Engineer: The target is the HipA N-terminal subdomain 1 domain-containing protein from Alteromonadales, possibly one domain of a longer chain. HipA proteins are best known as the kinase toxins of bacterial toxin-antitoxin systems.
Target sequence: MNEILRQGHVFANGELAGMLTQYKDANGTDSYSFEYNAEYISQGRCPIGYHFALSSTPYKHDVLHPFFTNLVSEGWVRVFQANRSRLDKRDDFGLLLANGGDLIGAISVKPATKDSA
The binder is a 71-residue helical minibinder.
Starting binder sequence: SEMERVLREVERLAVRVAREGTEEDREMYATIREGAEQLKRERDRGSRRFRYYLRIFRDFVRDYIRDRFPQ

The two are predicted to dock like this:
């Protein structure tokens, strides 16, 4: 069965737009979903990107959609960030969660972490 | 300047990597050299991102030296 492995809150212009979730099955195969926050939809906010029209139905993919992977740093910055965070440099989602709160542009991504609970 | 100080640390690191570095250290050093060249370009361009890249570069280089080549 698919288990939730990691999640991030996706913000657009400071507003919570939705949740990005990584799933992993027993064989180690990843899949991803993005689901808009219902309030974000009801407020008639702009979609986060061209491929993510407002919808109450989650978007699901076998890979992290390029919209999100393109938010991750490239080149030497990616290598440094991966090393500092002790992440595999090929782990786009991990790098996004670790560094996505300090992006340039309208979109940011922050871990949906287990805080005190 | 701070960039010049960090770049001198990178030059000294080259000697340590050549003498006692693993293959992984040599690959990381190549990546550090890429960052140094990008920093020079960002500074020459007057980029607003220069201080952001310098902070990331400096912090990583110093941590890497401390962790891999103590003293």
């Amino acid at each position: 069965m698919n288990e939730i492995l990691r999640q991030g809150h996706v913000f657009a212009n400071g507003e919570l737009a939705g949740m990005l979730t990584q799933y992993k099955d027993a064989n180690g195969t990843d899949s991803y979903s993005f689901e808009y926050n219902a309030e974000y939809i009801s407020q008639g906010r702009c979609p986060i990107g061209y491929h993510f029209a407002l919808s109450s139905t989650p978007y699901k993919h076998d890979v992290l959609h390029p919209f999100f992977t393109n938010l991750v740093s490239e080149g030497w910055v990616r290598v440094f960030q991966a090393n500092r965070s002790r992440l595999d440099k090929r782990d786009d989602f991990g790098l996004l969660l670790a560094n996505g709160g300090d992006l340039i542009g309208a979109i940011s991504v922050k871990p949906a972490t287990k805080d005190s609970a | 300047s701070e960039m010049e100080r960090v770049l001198r640390e990178v030059e000294r690191l080259a000697v340590r990597v050549a003498r006692e570095g693993t293959e992984e250290d040599r690959e990381m050093y190549a990546t550090i050299r890429e960052g140094a060249e990008q920093l020079k370009r960002e500074r020459d361009r007057g980029s607003r991102r220069f201080r952001y890249y310098l902070r990331i570069f400096r912090d990583f280089v110093r941590d890497y030296i401390r962790d891999r080549f103590p003293q």
Where on the target does it sit?

Analyst: On a helix running through W76, V77, V79, F80, Q81, N83 and R84, plus the loop residues S73, D102, L103 and I104. So the site offers two large aromatics, W76 and F80, with an acid, D102, at one side and a base, R84, at another. The binder meets it with helices 2 and 3. The structures and the binding outcomes we discuss all come from a structure prediction model, not from experiments.

Engineer: First round: T31H + F60S. On the binder, T31 in helix 2 lies against the target's W76, V79 and F80, and F60 in helix 3 covers F80 and N83. Should this variant bind worse than the best design so far, which is the start?

Analyst: Yes, much worse by prediction, so the start stays. The model settles on no reliable placement, so there are no new contacts to read. S60 is small and polar where a large aromatic covered F80, which may be part of the loss, but T31H changed too and the pair can't be separated.

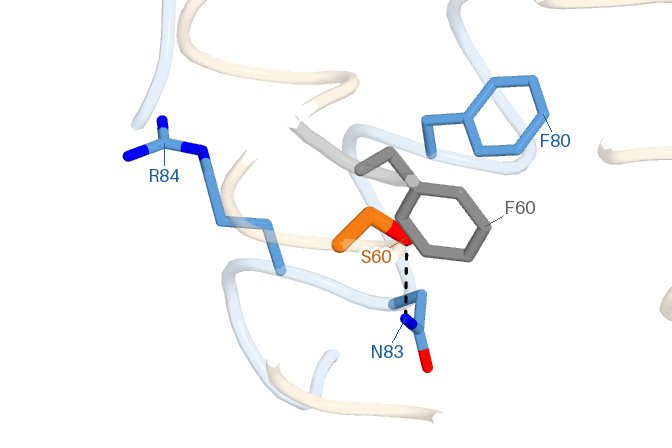
F60S on the binder, with target residues F80, N83 and R84; the old side chain is gray, the new one orange and the target blue. The close-ups each come from a single predicted structure, whose polar contacts are dashed; only those that persist from model to model count as bonds in the text.

Engineer: Next, F60I alone. The same F60, over F80 and N83, becomes a smaller, still greasy side chain. How does that change binding?

Analyst: It erodes it badly, according to the model, and the start is kept. The complex again has no dependable pose. This round isolates the position: isoleucine is hydrophobic but not aromatic, so the likely inference is that F60's ring matters, not just its greasiness.

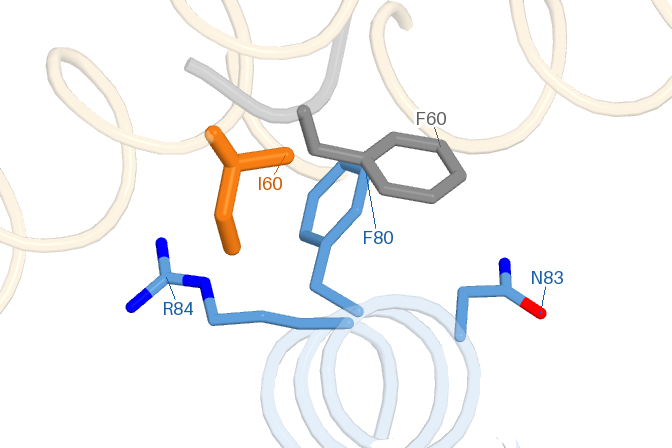
F60I on the binder, with target residues F80, N83 and R84.

Engineer: Now G35R + Y52F. G35 in helix 2 only grazes W76, while Y52 in helix 3 rests on D102. Is it true that this pair would leave binding unaffected?

Analyst: No, predicted binding drops sharply, and the start remains the best design so far. No trustworthy interface is modelled. One mutation puts a long, charged side chain where there was none, and the other removes a polar hydroxyl near an acid. Either could hurt; the round doesn't say which.

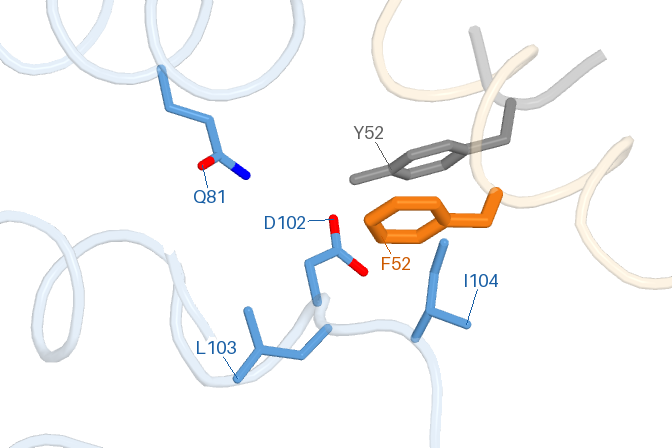
Y52F on the binder, with target residues Q81, D102, L103 and I104.

Engineer: Take T31L + G35W. T31 touches W76, V79 and F80, and G35 sits close to W76 with almost no contact. Rate it: helps, hurts or neutral?

Analyst: Hurts, and by a wide margin in the predictions; the start stands. The model can't place this variant with confidence. Both new side chains are hydrophobic, as suits W76 and F80, but both are also bigger, and the helix may lack room for them. That is an inference about the pair, not about either one.

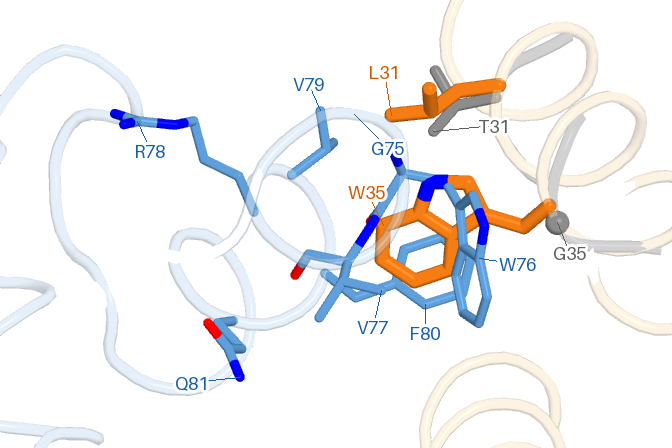
T31L and G35W laid onto the earlier design's pose, with target residues G75, W76, V77, R78, V79, F80 and Q81.

Engineer: Then I32L + E34I, also in helix 2. I32 packs against F80, and E34 just reaches W76. Should this one bind worse than the best design so far?

Analyst: Yes, it is predicted to be worse, though the drop is less severe than in the earlier rounds. The start is kept. The new pose is too uncertain to interpret. I32L is a mild swap of one greasy shape for another, while E34I trades a charge for a hydrophobic side chain, and the result doesn't divide the blame.

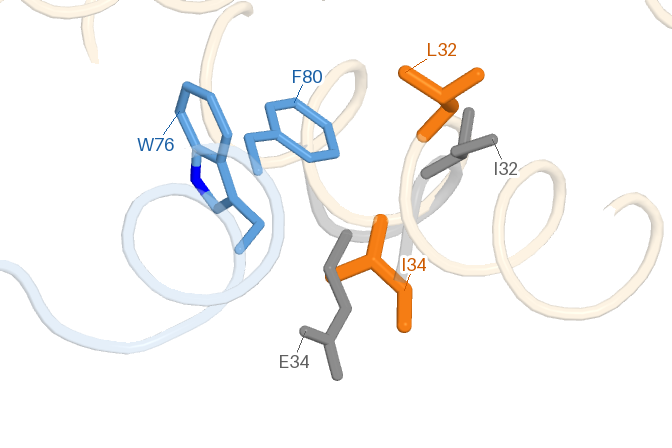
I32L and E34I on the binder, with target residues W76 and F80.

Engineer: Next is Y52R + F57H, both in helix 3. Y52 leans on D102; F57 packs between W76 and F80. What does this do to binding?

Analyst: It boosts it strongly, as modelled, and this becomes the best design so far. R52 now forms a salt bridge with D102, hydrogen-bonds to that residue's backbone and also packs on I104. H57 still covers W76 and F80. M28 gains N83, while I56 lets go of F80. A positive side chain facing an acid is the plainest likely reason, though F57H may contribute.

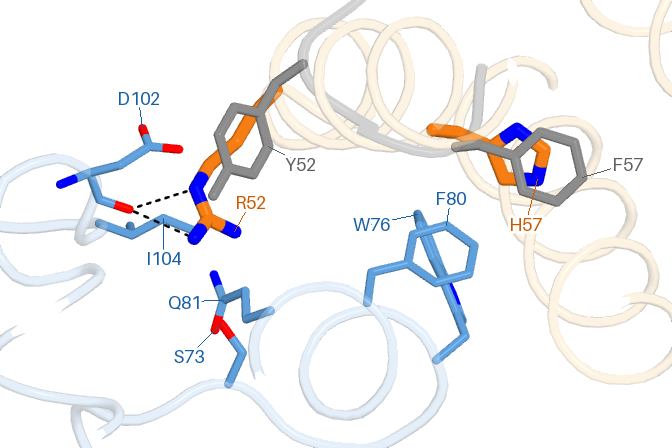
Y52R and F57H on the binder, with target residues S73, W76, F80, Q81, D102 and I104.

Engineer: On that design, G46R. G46 is in the loop between helices 2 and 3 and has no steady contact with the target. Would binding be unaffected?

Analyst: No, it is predicted to rise, and G46R is carried forward. Yet R46 makes no steady contact either, so the interface doesn't explain the gain.

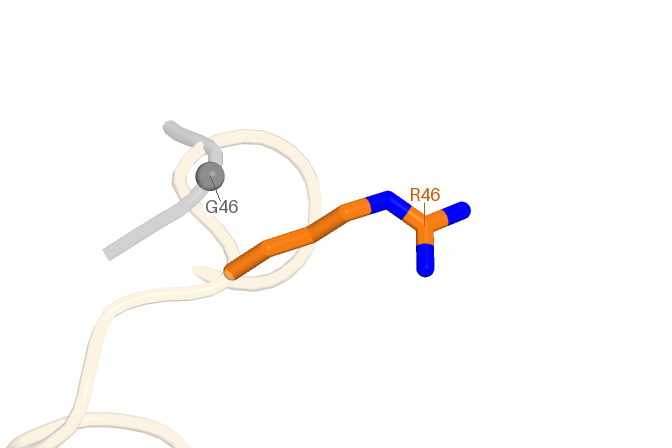
G46R on the binder, with no target residue close enough to be drawn.

Engineer: Now R55K + H57K. R55 holds a salt bridge with D102, and H57 packs on W76 and F80. Does the pair help, hurt or do nothing?

Analyst: It hurts, with a large predicted loss, so the best design so far keeps R55 and H57. No firm pose comes out. K55 would preserve the positive charge, but K57 replaces an aromatic ring with a flexible charged chain beside two aromatics. That second swap looks the poorer match, though the two were only tested together.

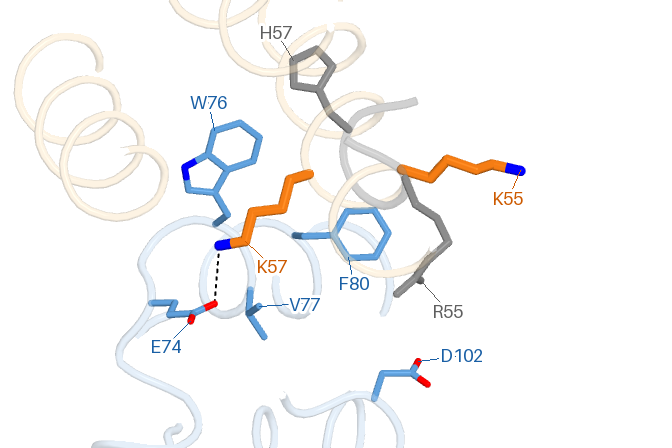
H57K and R55K on the binder, with target residues E74, W76, V77, F80 and D102.

Engineer: A single mutation next, R49L. R49, early in helix 3, packs on I104. Would you expect weaker binding than the best design so far?

Analyst: No, about the same is predicted, and the best design so far is unchanged. L49 packs on I104 just as R49 did. The positive charge here seems dispensable, presumably because the contact with I104 is a greasy one.

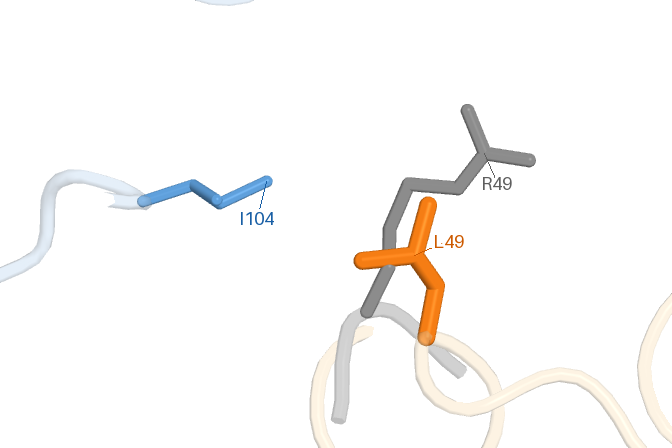
R49L on the binder, with target residue I104.

Engineer: I56W, then. In the current design I56 packs on V77. What does a much larger aromatic do there?

Analyst: It sharply weakens predicted binding and isn't carried forward. W56 does reach more of the target, touching V77, F80 and Q81. But M28 loses F80 and N83, and T31 loses F80. The bulk of the new ring probably comes at its neighbors' expense, so more contact at one position is no gain overall.

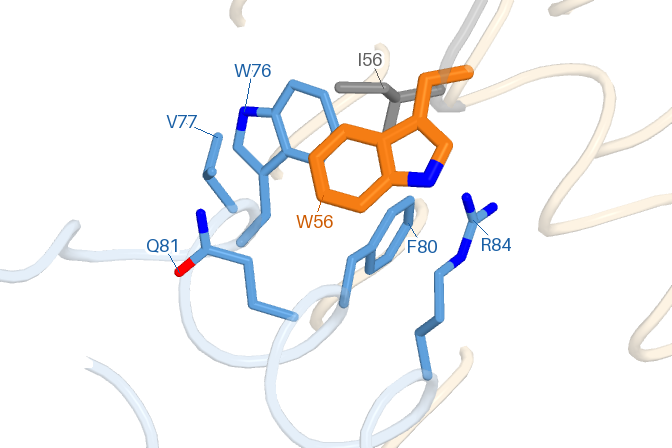
I56W on the binder, with the old binder laid onto the new pose and target residues W76, V77, F80, Q81 and R84.

Engineer: What about E34R + R55V? E34 only skims W76, and R55 is the salt-bridge partner of D102. Is binding left as it is?

Analyst: No, the model has it falling a long way, so both original residues stay. Neither R34 nor V55 holds a steady contact. R52 picks up some packing on D102, but Q38 loses W76 and F60 loses R84. Valine has no charge to offer D102, a likely part of the cost, though E34R may share it.

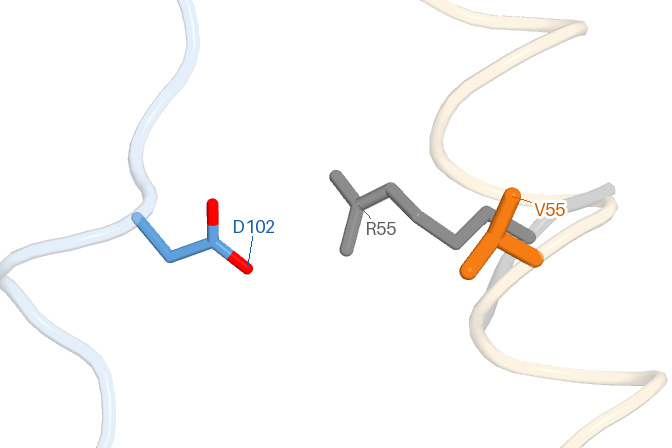
R55V on the binder, with target residue D102.

Engineer: D59Y. D59 is in helix 3 and has no steady target contact. Helpful, harmful or neutral?

Analyst: Harmful, by a plain margin in the predictions, and D59 is retained. Y59 makes only slight contact with R84. Losing a negative charge in the neighborhood of that base might matter, but the contacts themselves don't account for the result.

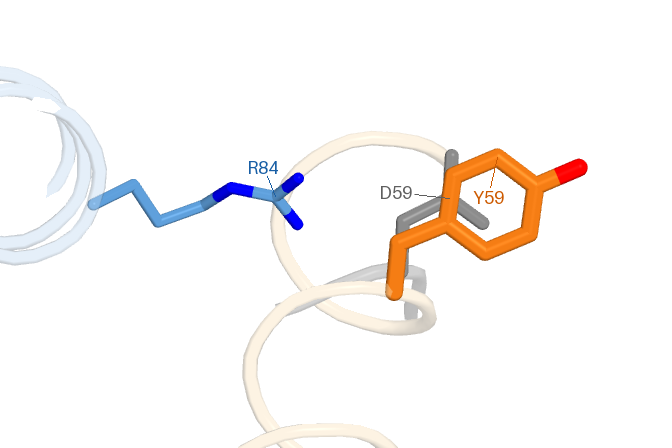
D59Y on the binder, with target residue R84.

Engineer: Consider Q38M + F60L. Q38 in helix 2 packs on W76 and hydrogen-bonds to it; F60 now covers F80, N83 and R84. Should this bind worse than the best design so far?

Analyst: Yes, far worse by prediction, and nothing changes in the best design so far. The model finds no convincing pose. M38 can't replace the polar side chain's hydrogen bond, and L60 is greasy but not aromatic. The loss fits what F60I alone showed, though Q38M may add to it.

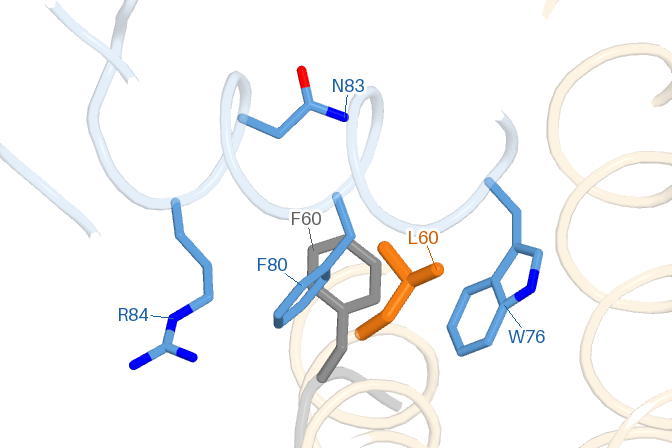
F60L on the binder, with target residues W76, F80, N83 and R84.

Engineer: Q38R + Y53F. Q38 has the same packing and hydrogen bond on W76, and Y53 in helix 3 packs on W76 and V77. How does binding respond?

Analyst: It stays about level in the model, so the best design so far is retained. R38 keeps only a faint touch on W76, without the hydrogen bond, while F53 still packs on W76 and V77. Y53's hydroxyl seems unimportant, since its ring does the packing, but a small gain and a small loss could also be cancelling out.

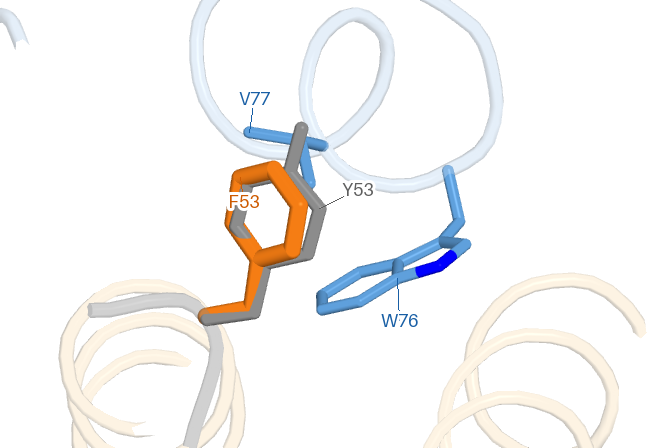
Y53F on the binder, with target residues W76 and V77.

Engineer: The same two positions, now Q38H + Y53H, starting from those same contacts. Would binding be unchanged?

Analyst: No, it is predicted to improve, and this pair is carried forward. H38 keeps both the packing and the hydrogen bond to W76, and H53 still packs on W76 and V77. Histidine is both aromatic and polar, which suits these spots, but the contacts are the same in kind as before, so they don't explain the gain.

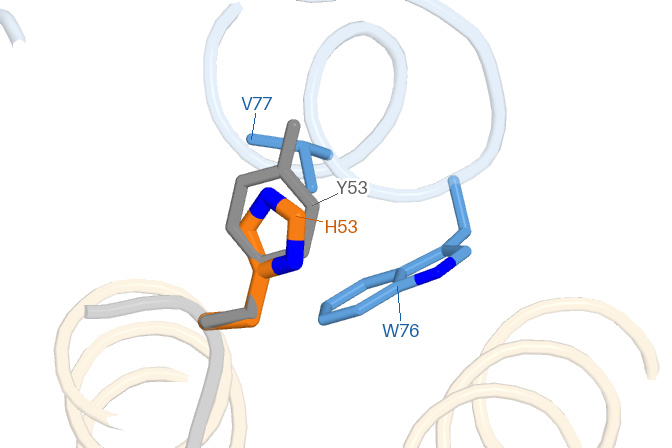
Y53H on the binder, with target residues W76 and V77.

Engineer: R52N + D63Q. R52 has its salt bridge and backbone hydrogen bond with D102, a hydrogen bond to S73 and packing on I104. D63, further along helix 3, has a salt bridge with R84. Your rating?

Analyst: It hurts, with a large predicted drop, and the best design so far stands. N52 only brushes D102 and I104, and its bond to S73 is gone. Q63 packs on R84 but carries no charge to pair with it. Two salt bridges vanish together, the likely cause, though their shares are unknown.

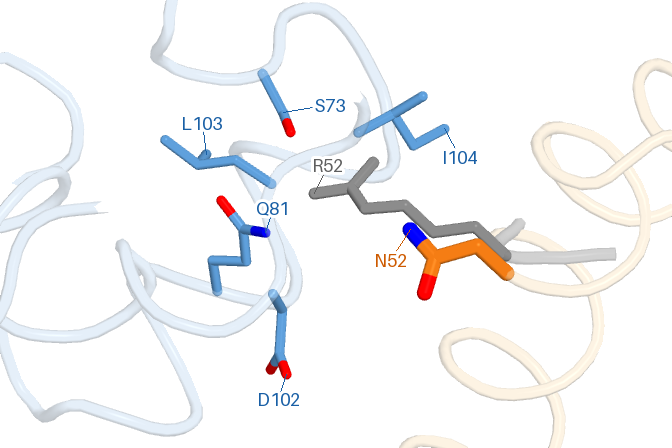
R52N on the binder, with target residues S73, Q81, D102, L103 and I104.

Engineer: So which design comes out on top?

Analyst: The one with Q38H, G46R, Y52R, Y53H and F57H, predicted to bind far better than the start, with a confident interface.
Final binder sequence: SEMERVLREVERLAVRVAREGTEEDREMYATIREGAEHLKRERDRRSRRFRRHLRIHRDFVRDYIRDRFPQ

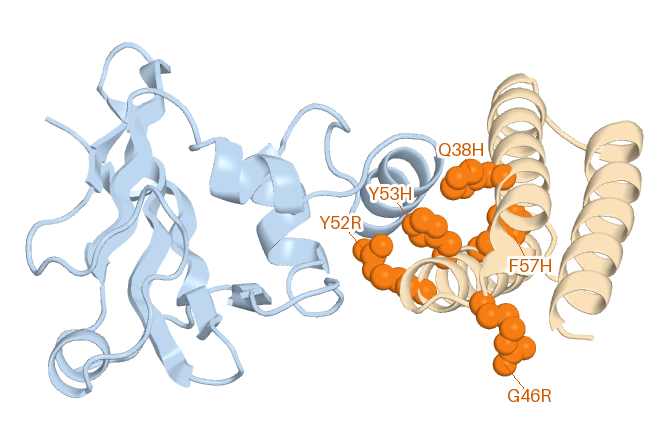
The whole final complex, with the target pale blue, the binder pale orange and the side chains that differ from the start as orange spheres.

Engineer: What does this target want from a binder?

Analyst: The predictions favor aromatic side chains over W76 and F80. F60 is the clearest case: isoleucine alone failed there, and serine and leucine failed in pairs. Histidine does well at 57, 53 and 38, always as part of a pair, while lysine at 57 came with a large loss.

Around D102 they favor arginine at 52 and 55. Phenylalanine or asparagine at 52, and lysine or valine at 55, all came with large losses, though never alone. R84 seems to want an acid, D63, nearby, and D59 is best not turned into tyrosine.

In helix 2, keep M28, T31 and I32 against F80, and keep G35 small, since both bulky replacements sat in failed pairs. Avoid tryptophan at 56, which costs neighboring contacts. Position 49 tolerates leucine as well as arginine, and G46R helps for reasons the contacts don't show.